Q: A phenylalanine on a helix, next to a methionine and a tryptophan, marks this site on a bacterial DUF3303 domain-containing protein. The binder is a nanobody, and numbering runs sequentially along each chain, following no antibody scheme.

Target: MQFFVVTCVVPSETQDEGYTAFIKYMEDGALMDKFEGFELVARLHMPESGELCIICKAADNKALFKHFMFWRSAFGCEFLYRPALTCAEMVEMQKLHNSEMESKGF

Starting nanobody: EVQLVESGGGLVQPGGSLRLSCAASGYTFSRSLMGWYRQAPGKGREFVAAILSPDYILYADSVKGRFTISRDNSKNTVYLQMNSLRAEDTAVYYCAALTTEGGLNTYWGQGTQVTVSS

Co-folded model of the target and the binder:
Amino acid sequence: MQFFVVTCVVPSETQDEGYTAFIKYMEDGALMDKFEGFELVARLHMPESGELCIICKAADNKALFKHFMFWRSAFGCEFLYRPALTCAEMVEMQKLHNSEMESKGF
Amino acid sequence: EVQLVESGGGLVQPGGSLRLSCAASGYTFSRSLMGWYRQAPGKGREFVAAILSPDYILYADSVKGRFTISRDNSKNTVYLQMNSLRAEDTAVYYCAALTTEGGLNTYWGQGTQVTVSS
């Protein structure tokens, strides 16, 4: 699975309704936070602007969308998905780049 | 009024199979996420499986490859085929519906007992 950083904006007109539903979601055990192909790592709320920052692991864009789609449909939440690398992955990719640049005389 | 009625629970030996059914009424079944959850004695409710469409199926890691969820929109019914049952699968199994009609709403059935014992 790959890491993603997801930002979300809850529209001002649905924030109270959305967060009321979120209370029930959490009381029910947050049951869609983990399933095959998806795992929530962290979810932080910035209530002053109606924004969230979410770190998760997903097998693909479909798994990612399966977690978020009901919040989008019910409250008009907007999501931006950004793929991310771990430190180990970034080191590996930079070493590959460096090796390729050396072999080509750059 | 939304109603979810589970059936198909019972007593089965380890390695056996059961098929659970959940009949739904009182809402737009075809546009709901239908799921199965379970609760063992003294434990919290645990996600088992969910289905919206053939392209939107979720499983808990603990049941993947052993359980199969399916739905029949013409009968307003969701199914859980449970194979290779283990003692740790013993629980009350609840049907659930998640809808976006009027916000985000979850509805629960009353549950059906599944007991796996040697």

What kind of evidence is there?

A: Structures and outcomes alike are computed, with nothing measured at the bench. Each trial swaps nanobody residues in the best design so far, called the reference.

Q: The first trial is Leu52His+Thr100Gln. Leu52 in CDR2 touches target Met69 and Phe70, and Thr100 in CDR3 touches target Ala74. What happens?

A: Predicted affinity decreases, and the complex cannot be placed reliably. These polar replacements may suit the nonpolar patch poorly.

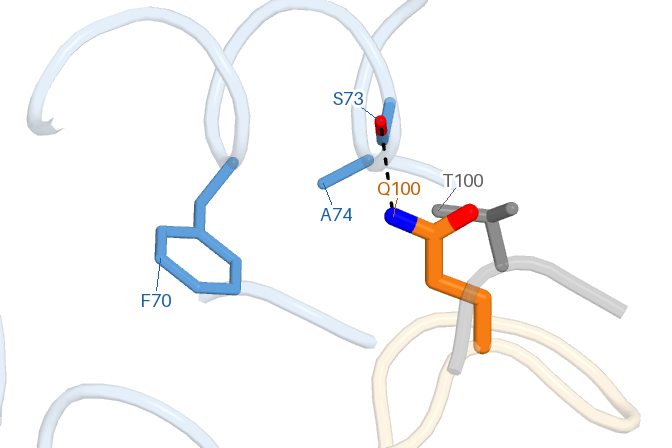
Thr100Gln near target Phe70, Ser73 and Ala74, with the old side chain gray, the new one orange and target residues blue. In every panel, a dashed line is a polar contact in that particular model; the text counts only contacts that most of the models share.

Q: And Leu52Tyr+Tyr56Ala+Thr100Val? Tyr56 in CDR2 contacts target Lys66 and Met69 and hydrogen-bonds to the Lys66 backbone.

A: It underperforms in silico, with no dependable pose. Alanine cannot supply the ring's packing or hydrogen bond, a plausible cost.

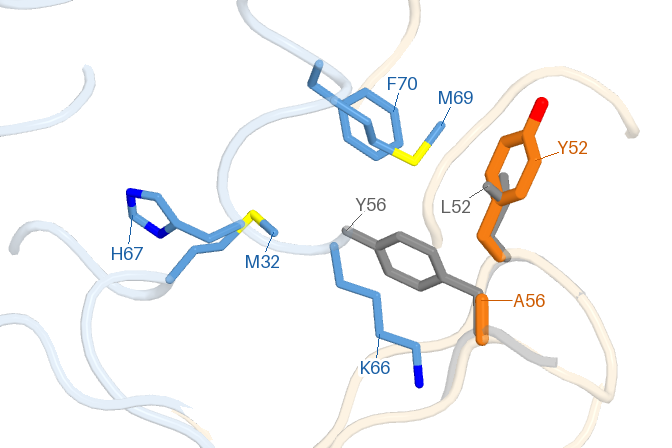
Tyr56Ala and Leu52Tyr overlaid on the earlier pose, near target Lys66, Met69 and Phe70.

Q: What about Tyr56Trp+Tyr59Gly? Tyr59, also in CDR2, makes a backbone-to-backbone hydrogen bond with target Glu36.

A: The pair is computed to be unfavorable, and the pose is uncertain. Tryptophan may fit badly, or glycine may loosen the backbone.

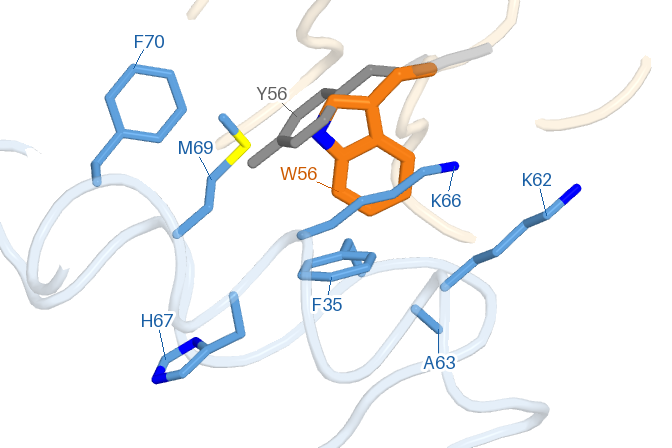
Tyr56Trp overlaid on the earlier pose, near target Phe35, Lys66 and Met69.

Q: Next is Leu33Arg+Leu52Val. Leu33 in CDR1 rests against target Met32 and Phe70, and Leu52 shares that phenylalanine.

A: Predicted affinity decreases sharply, leaving no trustworthy pose. Burying arginine's charge among hydrophobic groups is probably costly, and valine has less reach.

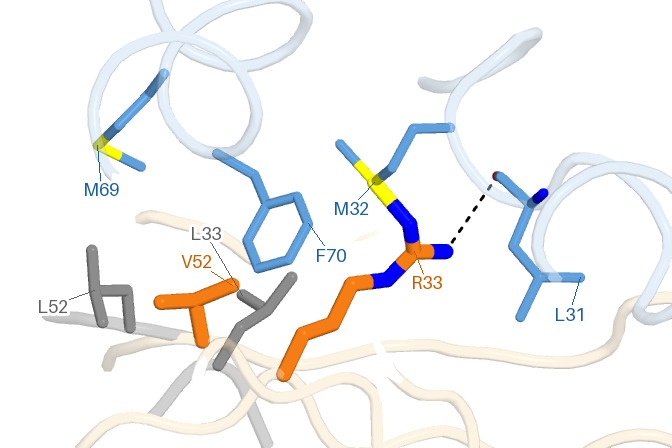
Leu33Arg and Leu52Val near target Met32, Met69 and Phe70.

Q: How does Ile51Val+Tyr59Arg fare? Ile51 in CDR2 has no consistent target contact, while Tyr59 has its bond to target Glu36.

A: It outperforms in silico and becomes the reference. Arg59 keeps the backbone bond and adds a salt bridge to Glu36, which may help, while Val51 makes no lasting contact. Binder Ile57 gains a backbone hydrogen bond to target Lys66, and binder Leu98 reaches target Met32.

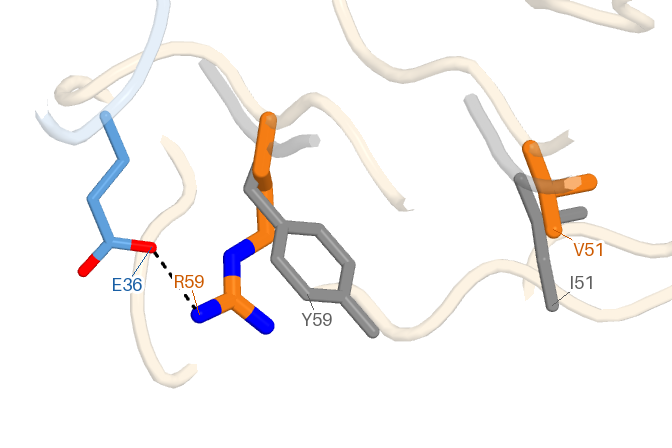
Tyr59Arg and Ile51Val, with target Glu36.

Q: Then Arg59Tyr+Gly103Arg? Arg59 pairs with target Glu36, and Gly103 in CDR3 only grazes target Ala74 and Phe75.

A: Predicted affinity increases, so both swaps carry forward alongside Val51. Arg103 lies against target Phe75, forms a salt bridge with Glu17 and hydrogen-bonds to the Ala74 backbone. Binder Arg45 also meets target Leu31. These gains apparently outweigh losing the position 59 salt bridge and the contacts just gained by Ile57 and Leu98.

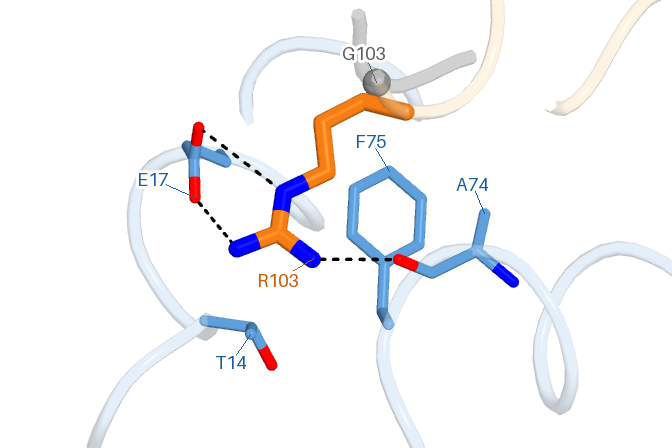
Gly103Arg near target Glu17, Ala74 and Phe75.

Q: What of Leu33Tyr+Leu52Tyr? Leu33 still contacts target Met32 and Phe70, while Leu52 now just brushes target Met69 and Phe70.

A: This is computed to be strongly unfavorable, with no reliable pose. Two bulky rings might crowd each other in this setting.

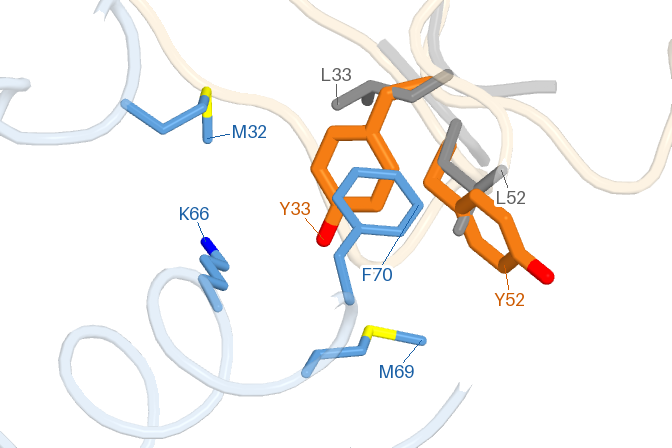
Leu33Tyr and Leu52Tyr near target Met32, Met69 and Phe70.

Q: And Leu33Tyr+Leu58Gly+Thr100Val? Besides Leu33's contacts, Leu58 in CDR2 leans on target Phe35 and Lys66, and Thr100 now touches target Phe70.

A: Predicted affinity increases greatly, making this the reference. The pose shifts, and Tyr33 contacts target Leu31, Met32, Phe35, Met69 and Phe70 while hydrogen-bonding to the Lys66 backbone. Val100 stays on Phe70, and Gly58 makes only faint contact.

In the binder framework, Tyr37 gains a hydrogen bond to the target Gly29 backbone, Phe47 moves from target Phe35 to Lys34, and Arg45 leaves target Leu31. Tyr56 loses its backbone bond to Lys66. Removing Leu58's side chain may let the tyrosine settle in, but no swap is isolated.

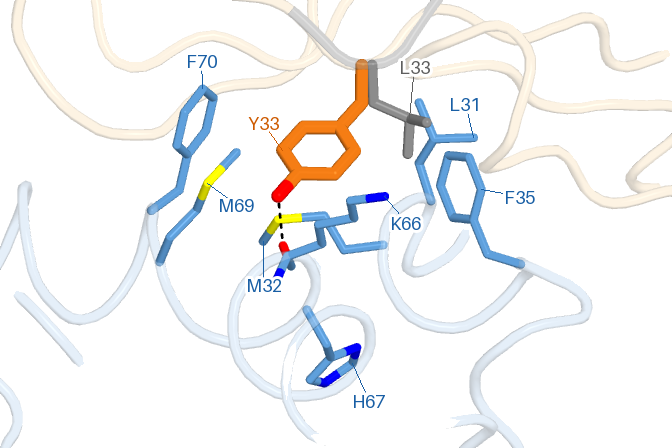
Leu33Tyr with the old binder overlaid on the new pose, near target Met32, Phe35, Lys66 and Phe70.

Q: Now Ser32Met+Thr106Asp. Ser32 in CDR1 skims target Phe70. Thr106 in CDR3 touches target Asp28 and hydrogen-bonds through its backbone to target Lys24.

A: The variant badly underperforms in silico, and its placement is unresolved. Asp106 could repel Asp28, though the larger methionine may also interfere.

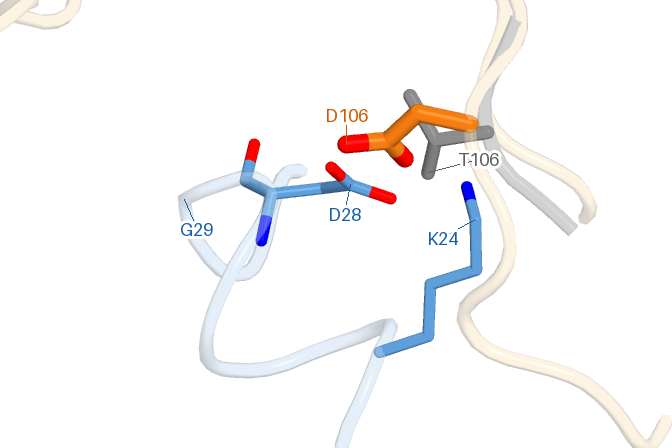
Thr106Asp overlaid on the earlier pose, near target Lys24 and Asp28.

Q: What does Gly35Ala+Leu104Thr do? Gly35 in CDR1 hardly reaches target Leu31, while Leu104 in CDR3 nestles among target Phe70, Trp71 and Phe75.

A: Predicted affinity decreases steeply, and no firm pose emerges. Small, polar threonine probably fills that aromatic pocket poorly, and alanine may add crowding.

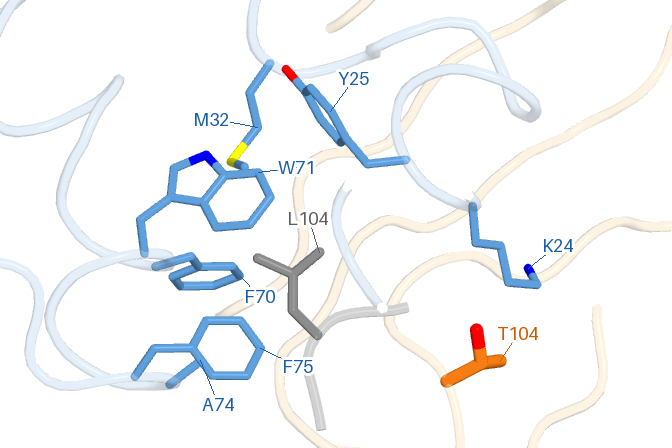
Leu104Thr overlaid on the earlier pose, near target Phe70, Trp71 and Phe75.

Q: How about Tyr33His+Leu98Val+Asn105Asp? Tyr33 spans the hydrophobic patch. In CDR3, Leu98 contacts target Tyr25, Leu31, Met32 and Phe70, and Asn105 hydrogen-bonds to target Lys24.

A: The combination is computed to be unfavorable. His33 keeps only Met32 and Phe70, and Val98 loses Tyr25. Asp105 forms a salt bridge with Lys24 but sits near the like charge of target Asp28. Thinner packing and repulsion could both contribute.

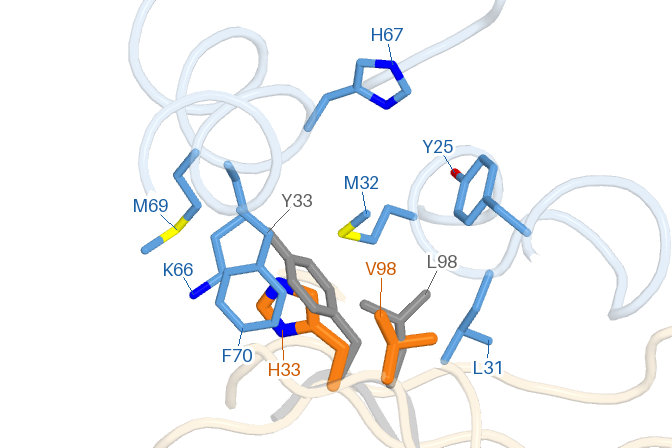
Tyr33His and Leu98Val near target Tyr25, Met32 and Phe70.

Q: And Arg31Leu+Leu52Tyr? Arg31 in CDR1 grazes target Phe70, and Leu52 now lies against target Phe35 and Lys66.

A: Predicted affinity is essentially unchanged, so the reference stays. The new Leu31 remains peripheral, and Tyr52 keeps Phe35 while exchanging Lys66 for Met69, apparently an even trade. Tyrosines at 33 and 52 can therefore coexist in this model.

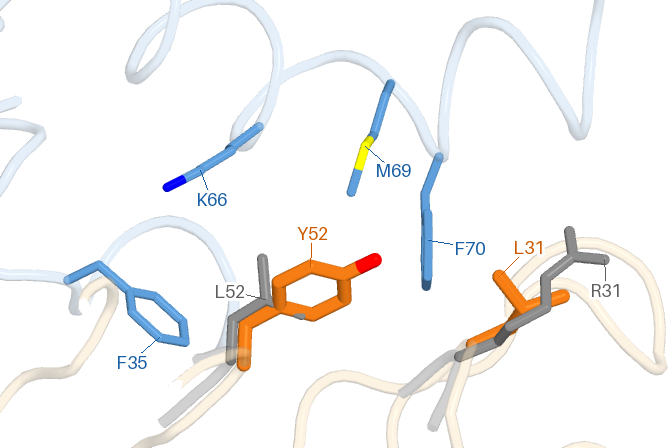
Leu52Tyr and Arg31Leu near target Phe35, Lys66, Met69 and Phe70.

Q: Next is Tyr56Leu+Val100Ile+Asn105Gln. Tyr56 now covers target Phe35, Gly37, Ala63 and Lys66. Val100 touches target Phe70, and Asn105 bonds to target Lys24.

A: It underperforms in silico by a wide margin, without a credible pose. Leucine lacks the ring's broad face, and the two larger replacements may fit less neatly.

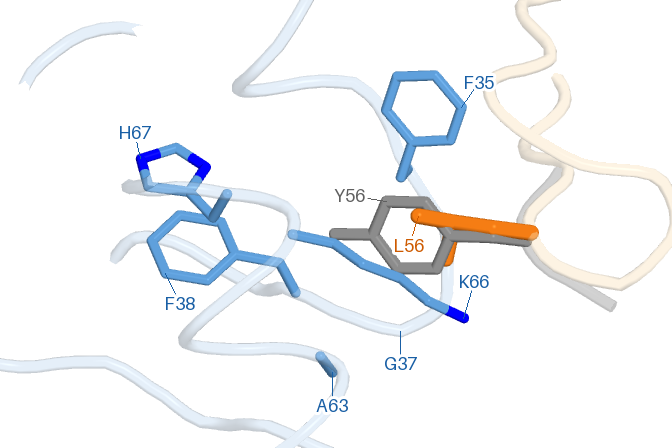
Tyr56Leu overlaid on the earlier pose, near target Phe35, Gly37, Ala63 and Lys66.

Q: What about Tyr56Phe+Tyr59Arg? Tyr56 has those same partners, and Tyr59 now only brushes target Lys34 and Glu36.

A: Predicted affinity decreases. Phe56 loses Gly37. Arg59 makes a backbone hydrogen bond and a salt bridge with Glu36, but binder Lys64 loses its own bridge there. Unlike in the earlier pose, arginine seems merely to replace an existing charge pair.

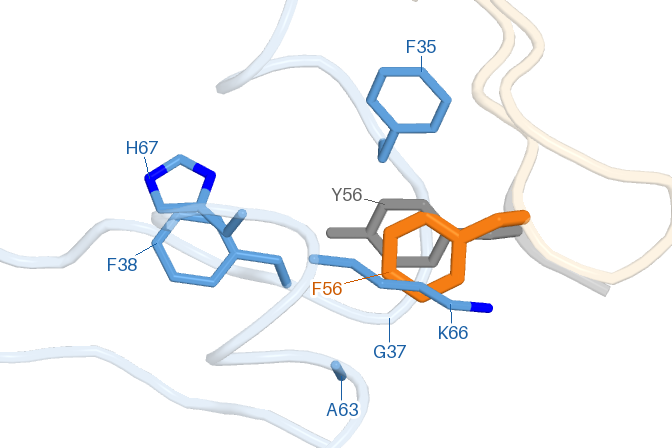
Tyr56Phe near target Phe35, Gly37, Ala63 and Lys66.

Q: And Tyr33Leu+Leu52Tyr? Tyr33 has its wide hydrophobic contact and its bond to target Lys66, and Leu52 touches target Phe35 and Lys66.

A: This is computed to be highly unfavorable. Leu33 retains Met32, Phe35 and Phe70 but loses the hydrogen bond, and Tyr52 moves to Met69 and Phe70. Binder Tyr56 gains hydrogen bonds to the target Lys66 and His67 backbones, while binder Asn105 and Thr106 lose theirs to target Lys24. Since Leu52Tyr was tolerated alongside Arg31Leu, losing Tyr33 is the likelier cause.

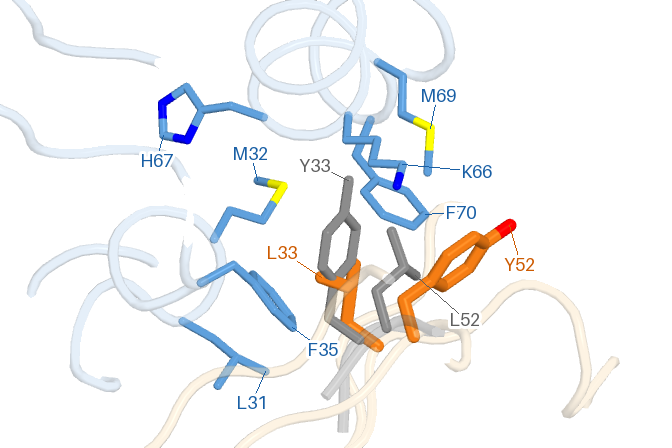
Tyr33Leu and Leu52Tyr near target Met32, Phe35, Lys66 and Phe70.

Q: How does Tyr33Met+Gly58Gln fare? Tyr33 sits as before, and Gly58 lightly meets target Lys34, Phe35 and Glu36.

A: Predicted affinity decreases heavily, and the pose becomes doubtful. Methionine offers neither ring nor hydroxyl, and glutamine may obstruct the close approach glycine allows.

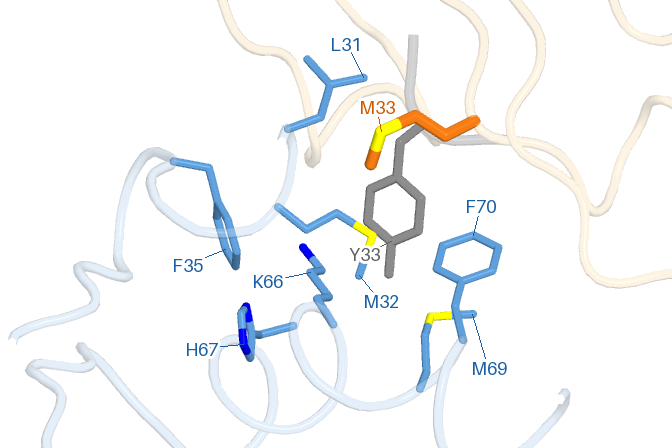
Tyr33Met near target Met32, Phe35, Lys66 and Phe70.

Q: Then Asp55Ala+Ala96Thr+Thr106Ile? Asp55 in CDR2 forms a salt bridge with target Lys66. Ala96 in CDR3 skims target Leu31, and Thr106 meets target Lys24 and Asp28.

A: The variant falls far behind, underperforming in silico with no settled pose. Alanine cannot keep the salt bridge, and added bulk at 96 or 106 could compound that loss.

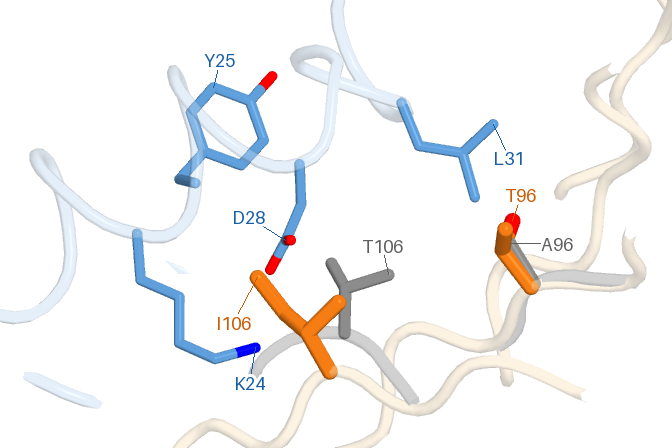
Thr106Ile and Ala96Thr overlaid on the earlier pose, near target Lys24, Asp28 and Leu31.

Q: And Tyr33Leu+Ser53Leu? Tyr33 bonds to the backbone of target Lys66, a residue that Ser53 in CDR2 only grazes.

A: It is computed to be very unfavorable, and the binder cannot be placed with confidence. Losing the tyrosine plausibly matters again, although leucine at 53 could also crowd the loop.

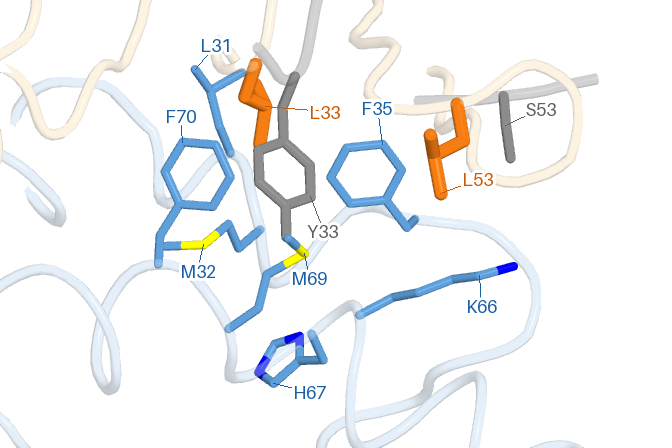
Tyr33Leu and Ser53Leu near target Phe35, Lys66 and Phe70.

Q: Which design is best overall?

A: It is the one from the eighth trial, carrying Leu33Tyr+Ile51Val+Leu58Gly+Thr100Val+Gly103Arg. Its modelled interface is confident, and its predicted affinity is far above the starting design's.

Final nanobody: EVQLVESGGGLVQPGGSLRLSCAASGYTFSRSYMGWYRQAPGKGREFVAAVLSPDYIGYADSVKGRFTISRDNSKNTVYLQMNSLRAEDTAVYYCAALTVEGRLNTYWGQGTQVTVSS

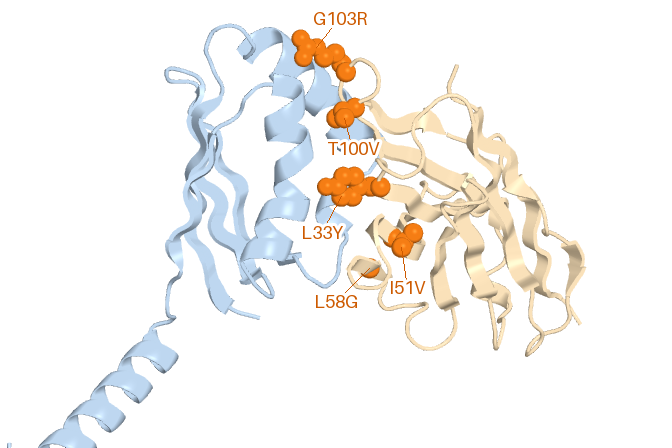
The whole final complex, with the target pale blue, the binder pale orange and side chains that differ from the start as orange spheres.

Q: What does this target want from a binder?

A: The predictions favor hydrophobic coverage around target Phe70. Binder Tyr33 spans that patch and bonds to the target Lys66 backbone, Leu98 and Val100 add packing, and Leu104 fills the aromatic pocket. Tyr56 covers target Phe35, with leucine or tyrosine at binder position 52 and glycine at 58 leaving room.

Around the rim, they favor matched polar partners: binder Arg103 with target Glu17, Asp55 with Lys66, and Lys64 with Glu36. Binder Asn105 and Thr106 hydrogen-bond to target Lys24, while framework Tyr37 and Trp108 bond to target Gly29 and Asp28, respectively.

They disfavor replacing Tyr33 or Tyr56, shrinking the CDR3 leucines, burying charge in the hydrophobic patch and placing acids near target Asp28. Because every trial combines swaps, these preferences remain inferences.